Editing a nanobody against YtxJ

The target is the bacillithiol system redox-active protein YtxJ from Flavobacteriales.

Target sequence: MENWRTLNTIEGIDAIIEASNHKPQIIFKHSTTCGISANAHHKLENDFSELEGKVDFYYLDLLANRPISNAVADKTGVLHQSPQIILLKNGEVAYTVTHLAINPTKIAEHL

Starting nanobody, numbered sequentially and not by an antibody scheme: DVQLQASGGGSVQAGGSLRLSCVASQNILRFQSMGWYRQVPGSQRERVALIIGDRINYAGSVEGRFTISRDNAKNSIYLQMNNLKPEDSAVYYCRALGTIAYWGQGTQVTVSS

A model of the two together, with the target as the first chain:
């Protein structure tokens, strides 16, 4: 997805949290070796129009970025899961959901 | 829904101690994290202490002085604040995170020099 940004630095986490004061931010934790993660990725791709233009969307590759994933959990207070959506608004977690419950329409309801 | 009641704030001289309590209306084992945040008027809310899973995290400015704890039987978390400094003065909020975040009403802490 061309509109998906990559989260691969610790500094990027702080920037995302700050940016959430101006526009909703989404962090998507994903593992390329997990079928449940592939299902979540497919749903997000197919129905991304529900979110397009309304959020900044960040993809976090868990296999390549374990320290970053751990830092996300520490900074947001969201217990690590895979796959996982974390929605940030106004510097805080507004919504978080995991696994098969990941649904773009439901995420959009929390914008 | 979920209600959080924070209490235990007050006024104390620098070097003193306070203990904050936060009682949840639900079984706190259902939350993925619980913690304490504080805010000075005109500033962003900052995290002070967090229980996330089996881990505890503290802000650097309070580490070694503050201790967060959990009592599952009383559906409560606590913040023991020792060696308080004037810069610890703020409204303190408890937070519980499920799929969304729940916030308690604040409790004022005022530390005079």
């Amino acid at each position: 997805m061309e509109n998906w940004r990559t989260l691969n630095t610790i500094e990027g986490i702080d920037a995302i949290i700050e940016a959430s004061n101006h526009k909703p931010q989404i962090i998507f934790k994903h593992s390329t070796t997990c079928g449940i993660s592939a299902n979540a990725h497919h749903k997000l791709e197919n129905d991304f129009s529900e979110l397009e233009g309304k959020v900044d969307f960040y993809y976090l590759d868990l296999l390549a970025n374990r320290p970053i994933s751990n830092a996300v959990a520490d900074k947001t207070g969201v217990l690590h899961q895979s796959p996982q959506i974390i929605l940030l608004k106004n510097g805080e977690v507004a919504y978080t959901v995991t696994h098969l419950a990941i649904n773009p329409t439901k995420i959009a309801e929390h914008l | 829904d979920v209600q959080l009641q924070a209490s235990g704030g007050g006024s104390v001289q620098a070097g003193g101690s306070l203990r904050l309590s936060c009682v949840a209306s639900q079984n706190i084992l259902r939350f993925q994290s619980m913690g304490w945040y504080r805010q000075v008027p005109g500033s962003q809310r900052e995290r002070v202490a967090l229980i996330i899973g089996d881990r505890i995290n503290y802000a650097g400015s309070v580490e070694g002085r503050f201790t967060i704890s959990r009592d599952n039987a009383k559906n409560s978390i606590y913040l023991q604040m020792n060696n308080l400094k004037p810069e610890d003065s703020a409204v303190y909020y408890c937070r519980a995170l499920g799929t969304i975040a729940y916030w308690g009403q604040g409790t004022q802490v005022t530390v005079s020099s």

Nothing here is measured in the laboratory; the structures and binding outcomes are all computed.

1. In the binder's CDR2, I52 rests against target residues A73, G77, V78 and L79. Suppose someone swaps in I52L: is that an upgrade for binding? Yes, a predicted upgrade, and the mutant becomes the running best. Leucine touches the same residues, so the contacts alone do not explain the gain. Perhaps moving the branch away from the backbone suits this nonpolar patch, where a target helix gives way to a loop.

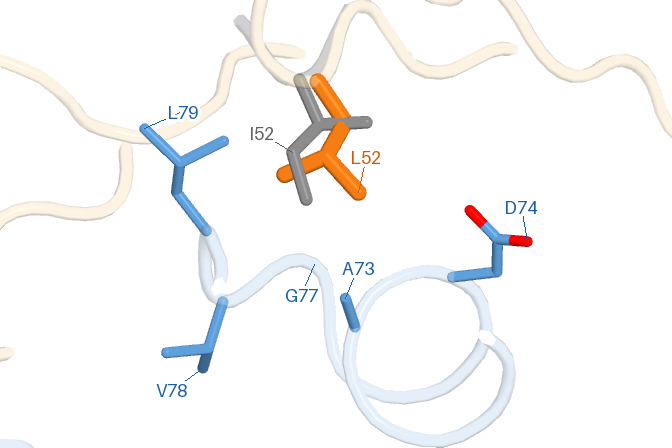
I52L beside target A73, G77, V78 and L79, with the old side chain gray, the new one orange and the target's residues blue. Each close-up shows one of several predicted models, with close polar atoms joined by dashes; the text goes by what most predictions agree on, which may be fewer bonds.

2. R55, also in CDR2, forms a salt bridge with target D74. What would you expect if R55Y were applied to the binder? Expect much weaker binding. Tyrosine hydrogen-bonds to D74 but cannot complement its charge, which may account for the loss. The binder's R47 and R95 gain salt bridges to target D74 and E92 respectively, apparently without making up the difference.

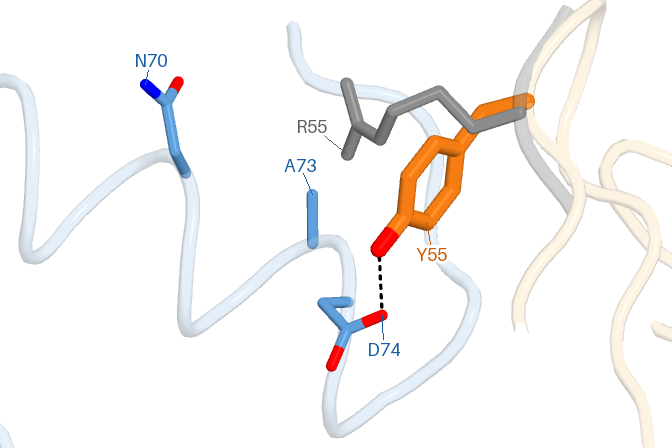
R55Y with target N70, A73 and D74.

3. G53 in CDR2 grazes target L79, while R95 in CDR3 lightly touches target T76 and V93. Should you worry that G53D/R95N might wreck binding? Yes, binding is predicted to worsen sharply. D53 settles against L79, but N95 has no lasting contact, and binder R47 loses its hydrogen bond to the target's D74 backbone. New contacts from framework Q44 and R45 suggest that the binder shifts, though either edit could be responsible.

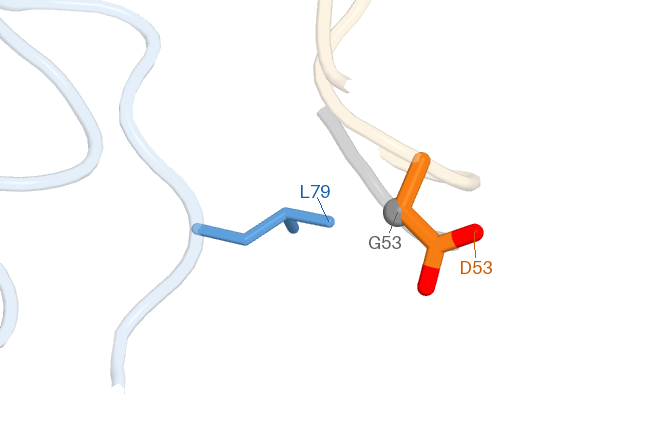
G53D with target L79.

4. Q32 in CDR1 lies against target V78 and hydrogen-bonds to the L79 backbone; N57 in CDR2 just reaches target D74. Compare Q32Y/N57D with the running best: which binds more tightly? The running best does, by a wide predicted margin. The mutant cannot be placed reliably on the target, so its contacts are unknown. Tyrosine may fail to reproduce glutamine's hydrogen bond, and aspartate may repel D74.

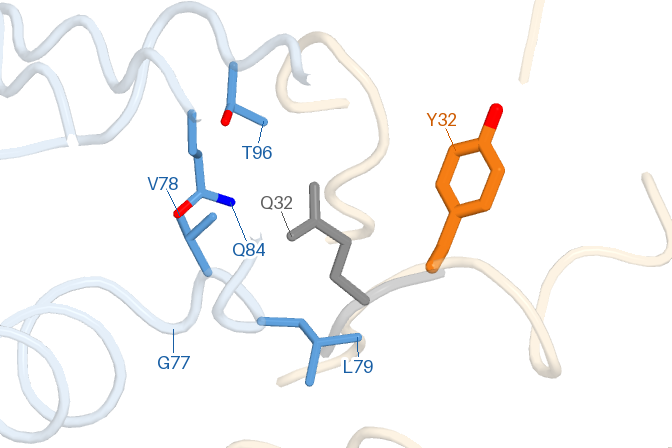
Q32Y with target G77, V78, L79, Q84 and T96.

5. I100 in CDR3 brushes target A94, Y95 and H110. What does I100V do to binding? Nothing notable: predicted binding holds steady, and the running best keeps isoleucine. Valine makes the same glancing contacts, so the carbon it lacks probably contributes little at this loosely fitted spot.

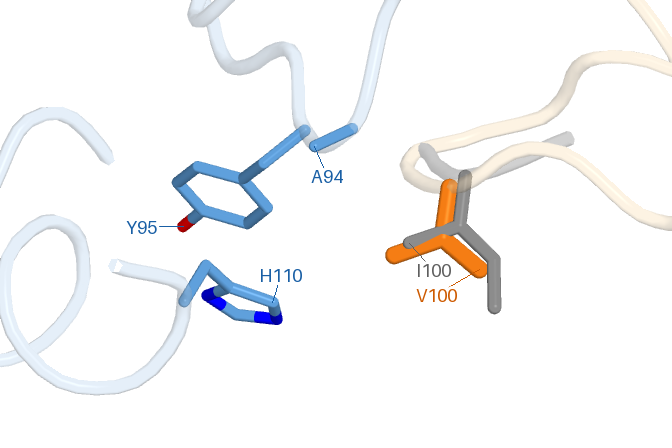
I100V with target A94, Y95 and H110.

6. Return to binder R55 and its salt bridge with target D74. What is the impact of R55I on binding strength? Predicted strength decreases. Isoleucine finds no stable partner on the target, although the binder's R47 and N57 pick up interactions with D74. As with tyrosine, the likely cost in this design is the removal of a positive charge near that aspartate.

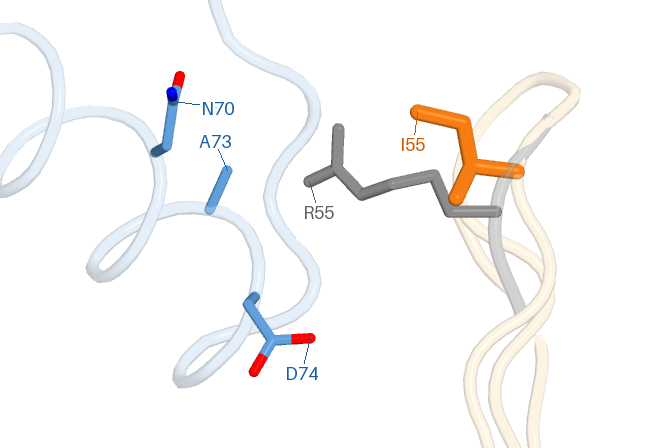
R55I with target N70, A73 and D74.

7. L97 in CDR3 nestles against target V78 and V93. Suppose someone makes the edit L97G: is that an upgrade? No, it is a large predicted downgrade, and no trustworthy bound arrangement emerges. Glycine has no side chain to cover the valines and also makes the loop more flexible. Either effect could unsettle the interface, and leucine looks like a hydrophobic anchor.

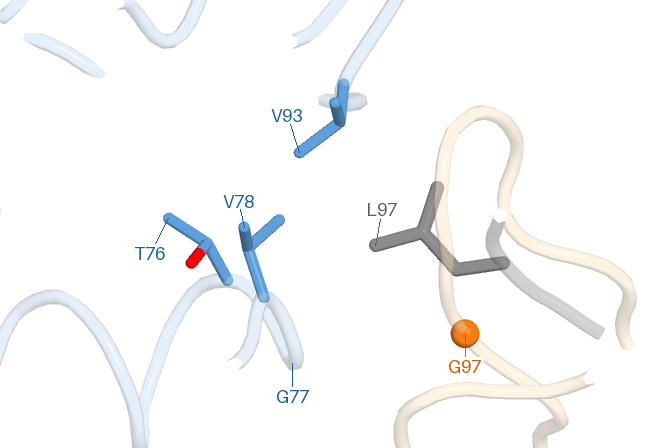
L97G with target T76, G77, V78 and V93.

8. S33 in CDR1 hydrogen-bonds to the target's G77 backbone. T99 in CDR3 leans on target Y95 and pairs backbone to backbone with target T96. What would you expect from S33G/T99V? Expect far weaker binding. G33 loses its hold, and V99 keeps the backbone bond but not the Y95 contact. The bridge from binder R55 to target D74 also disappears. Losing serine's hydroxyl plausibly matters, but the effects of the two edits cannot be separated.

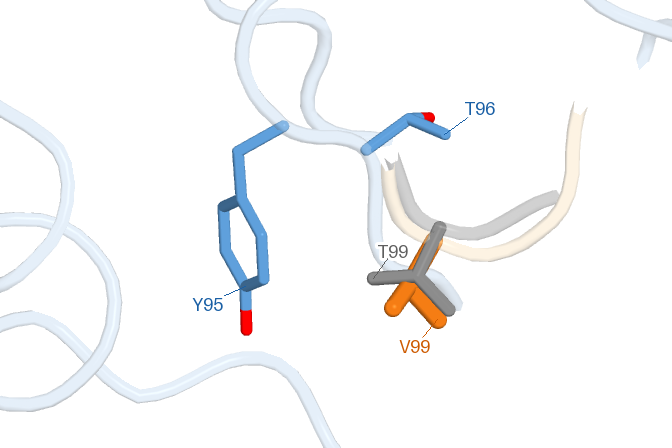
T99V with target Y95 and T96.

9. Binder L52 covers target A73, G77, V78 and L79, while G98 in CDR3 skims target T96. Is there reason to fear that L52M/G98F harms binding? Yes, binding is predicted to worsen. Methionine covers the same patch and phenylalanine still only skims T96, so the contacts offer no clear explanation. A more flexible side chain at 52, or a bulky ring with little to rest on at 98, could be the cost.

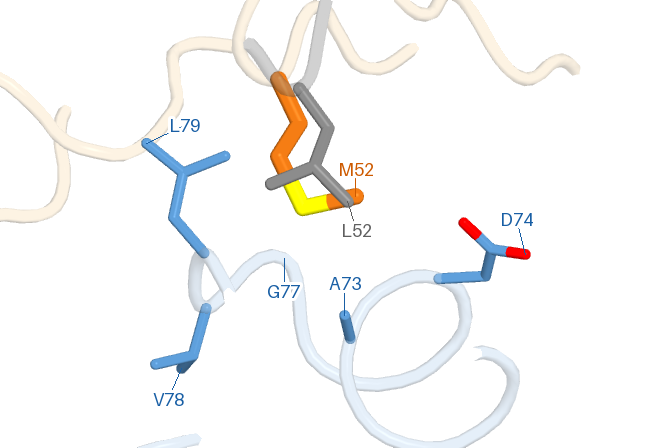
L52M with target A73, G77, V78 and L79.

10. Binder L52 sits on that same patch, and binder T99 meets target Y95 and the T96 backbone. Which binds more tightly, L52R/T99S or the running best? The running best is predicted to, by far. R52 gains a salt bridge to target D74 and a hydrogen bond to the A73 backbone but leaves V78; S99 keeps its backbone bond but leaves Y95. The added polar bonds may not repay the lost nonpolar contact and the cost of partly burying a charge.

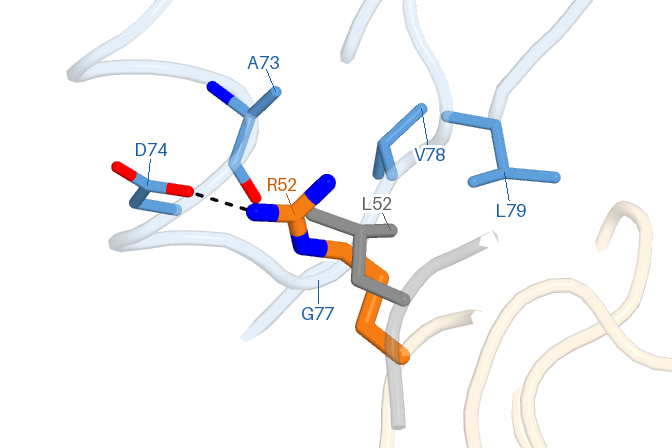
L52R with target A73, D74, G77, V78 and L79.

11. Binder Q32 touches target V78 and bonds to the L79 backbone, while A101 in CDR3 has only slight contact with target V93. What does Q32Y/A101I do to binding? It greatly weakens predicted binding, leaving the binder's placement uncertain. Both mutants carrying Q32Y behave this way, which casts suspicion on the tyrosine. Neither tests it alone, however, and crowding by I101 could also contribute.

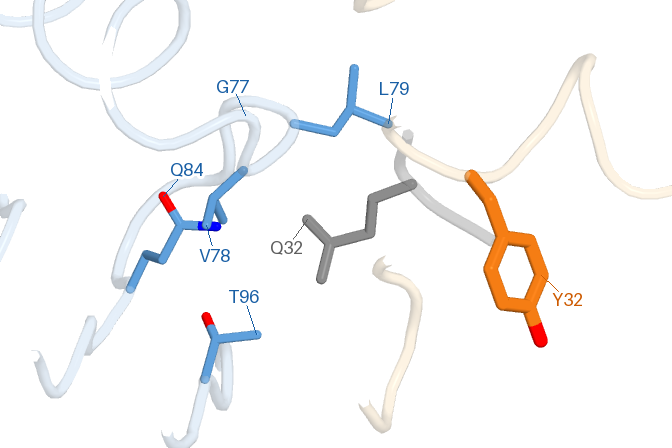
Q32Y with target G77, V78, L79, Q84 and T96.

12. Binder N57 hardly reaches target D74, and binder I100 brushes target A94, Y95 and H110. How does N57K/I100R affect binding strength? Predicted strength increases, and both edits join the running best. K57 forms a salt bridge with D74, and R100 lies against A94. Binder R95 also gains a salt bridge to target E92 and a hydrogen bond to the T76 backbone. Better pairing with the target's acids is a plausible reason, though neither edit can claim the credit alone.

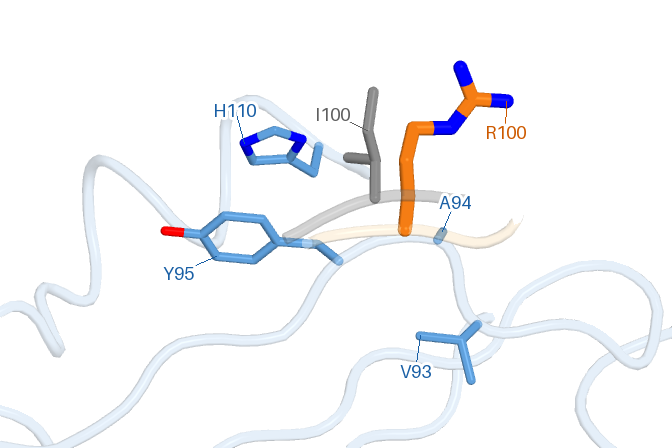
I100R with target V93, A94, Y95 and H110.

13. R30 in CDR1 has no persistent contact with the target. Suppose someone swaps in R30S: would that improve binding? No, the prediction is more of a wash, and arginine stays. Serine makes no lasting contact either, which probably explains why the change in size and charge matters so little.

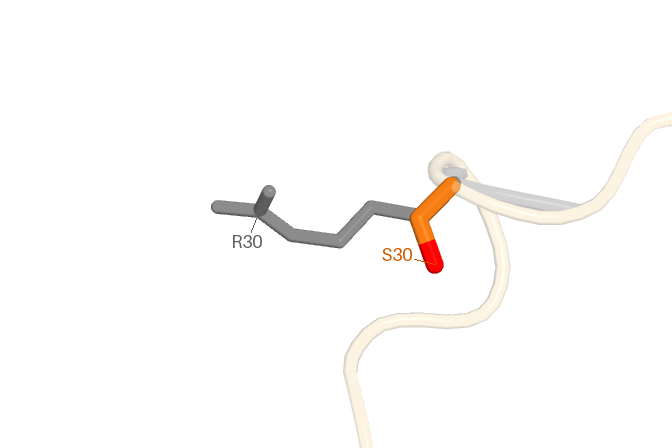
R30S, with no target residue close enough to be drawn.

14. Binder L52 now rests on target A73, G77 and L79, and binder R100 on target A94. What would you expect if L52I/R100I restored both starting residues? Expect much weaker binding. I52 keeps the same neighbors, while I100 moves onto target Y95. Binder A101 loses its contact with target E92 and its backbone bond to V93, suggesting that CDR3 sits less well. The result agrees with the earlier preference for L52, but does not isolate the value of R100.

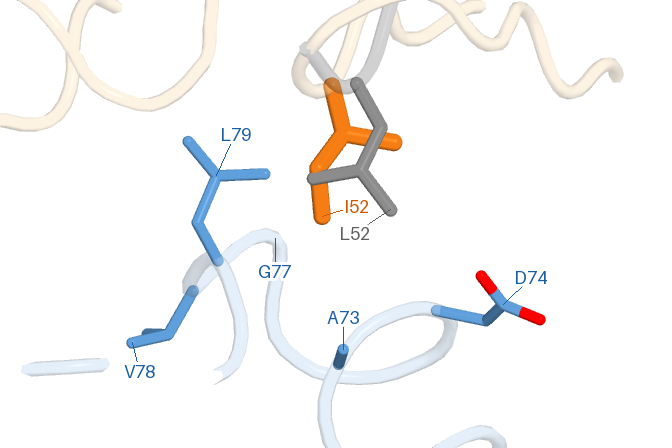
L52I with target A73, G77, V78 and L79.

15. In the running best, binder R55 no longer holds on to the target, and binder G98 only grazes target T96. Should you worry that R55E/G98L might spoil binding? No, it is predicted to enhance it, and both edits are carried forward. E55 makes no stable contact, L98 still grazes T96, and binder L97 loses touch with target G77, so the contacts leave the gain unexplained. With K57 now pairing with target D74, the positive charge at 55 has plausibly become dispensable.

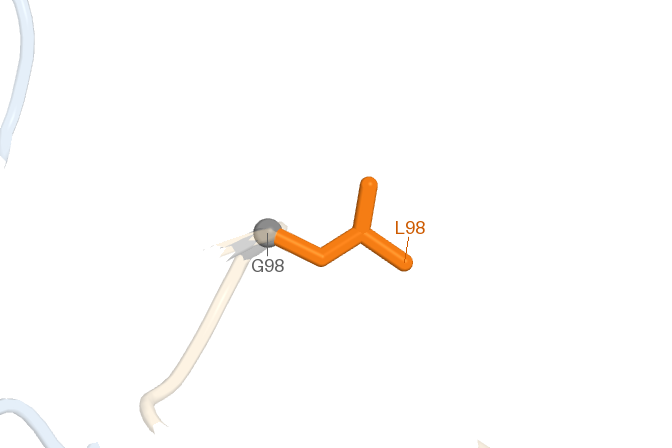
G98L, with no target residue near enough to be drawn.

16. Binder L52 lies on target A73, G77 and L79, while binder T99 shares a backbone hydrogen bond with target T96. Compare L52Q/T99R with the running best: which holds the target more tightly? The running best does, according to the prediction. Q52 hydrogen-bonds to the A73 and G77 backbones but no longer fits snugly against A73, and R99 preserves the backbone bond. Glutamine may gain too little for the water it must shed, although arginine could share the blame.

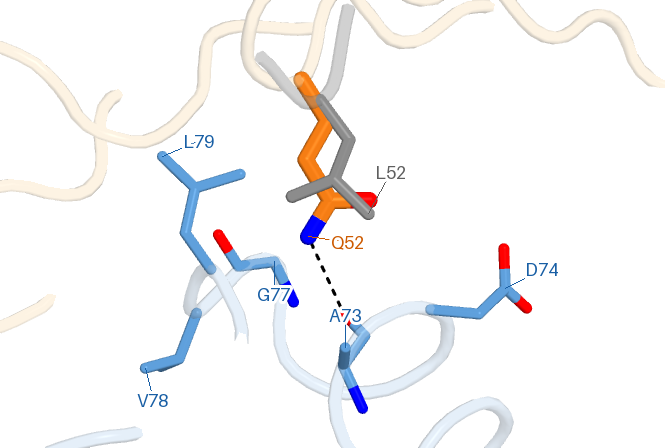
L52Q with target A73, G77, V78 and L79.

17. Binder G53 sits at the fringe of target L79; binder R95 bonds to the target's T76 backbone and forms a salt bridge with E92. What does G53T/R95T do to binding? It weakens modelled binding severely. T53 adds no real contact, and T95 loses arginine's interactions. The bridge from binder R47 to target D74 also goes, while binder E55 comes close to that like-charged residue. Threonine at 95 is probably too short, and it lacks the charge to pair with E92.

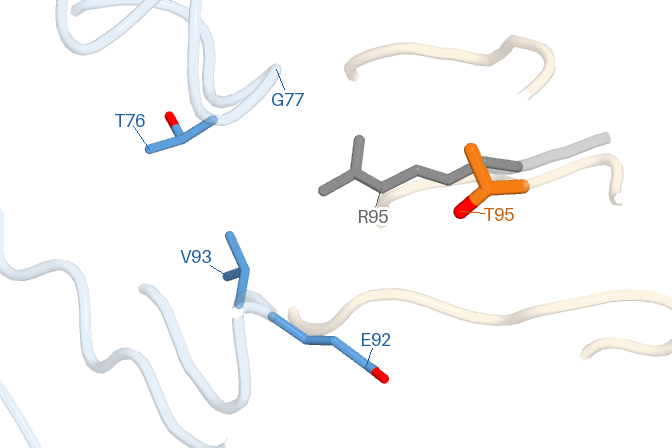
R95T with target T76, G77, E92 and V93.

18. Start again from binder G53, just touching target L79, and binder R95, linking target T76 and E92. What is the impact of G53I/R95K on binding strength? Computed strength falls steeply. K95 keeps the E92 salt bridge but not the T76 bond. I53 presses against L79, and binder L52 loses contact with target A73. Lysine may lack the reach of arginine's forked tip, or bulk at 53 may displace CDR2; these positions only ever change together.

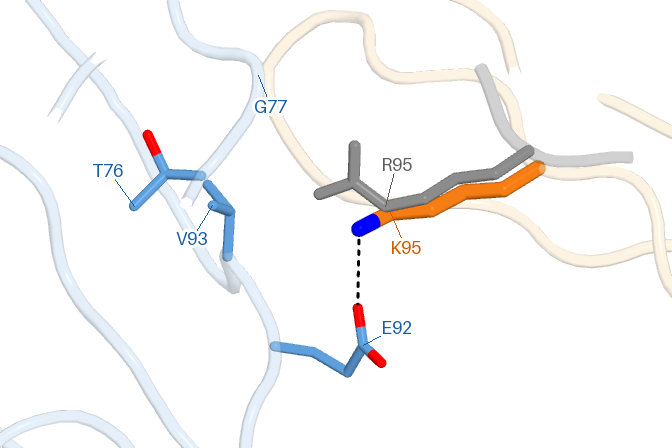
R95K with target T76, G77, E92 and V93.

The best design overall is mutant 15, which carries I52L/R55E/N57K/G98L/I100R. It is predicted to bind far better than the starting nanobody, and its interface is modelled with confidence.

Final sequence: DVQLQASGGGSVQAGGSLRLSCVASQNILRFQSMGWYRQVPGSQRERVALILGDEIKYAGSVEGRFTISRDNAKNSIYLQMNNLKPEDSAVYYCRALLTRAYWGQGTQVTVSS

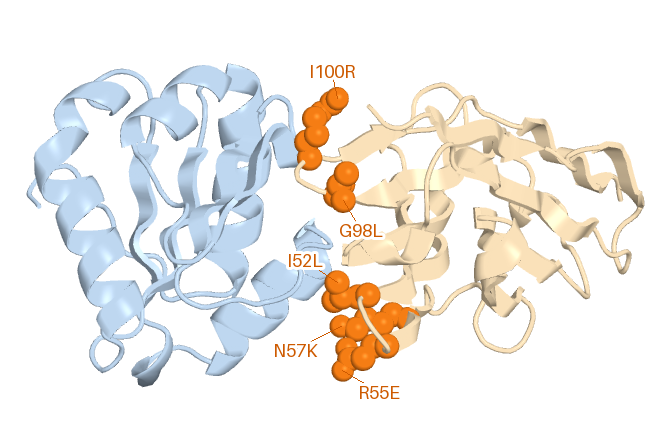
The whole final complex, with the target pale blue, the binder pale orange and the side chains that differ from the start as orange spheres.

The predictions favor a binder that covers the target's G77 to L79 loop and its neighbors with nonpolar side chains. Leucine at 52 does better than isoleucine, and leucine at 97 spans target V78 and V93. Around these, the binder's polar Q32 and S33 bond to the loop's backbone, while the backbones of T99 and A101 pair with the target strand at T96 and V93.

They also favor positive charges that reach the target's acids: binder R47 and K57 for D74, and binder R95, helped by W103, for E92. R100 rests on target A94, though its benefit is seen only alongside other edits. E55 and L98 likewise help as a pair, with no contact to explain why.

The predictions argue against glycine at binder position 97, and against removing R55 before K57 is there to pair with target D74. With less certainty, because the edits come in pairs, they also disfavor tyrosine at 32, glycine at 33, methionine or polar residues at 52, aspartate at 57, and replacing G53, R95 or T99.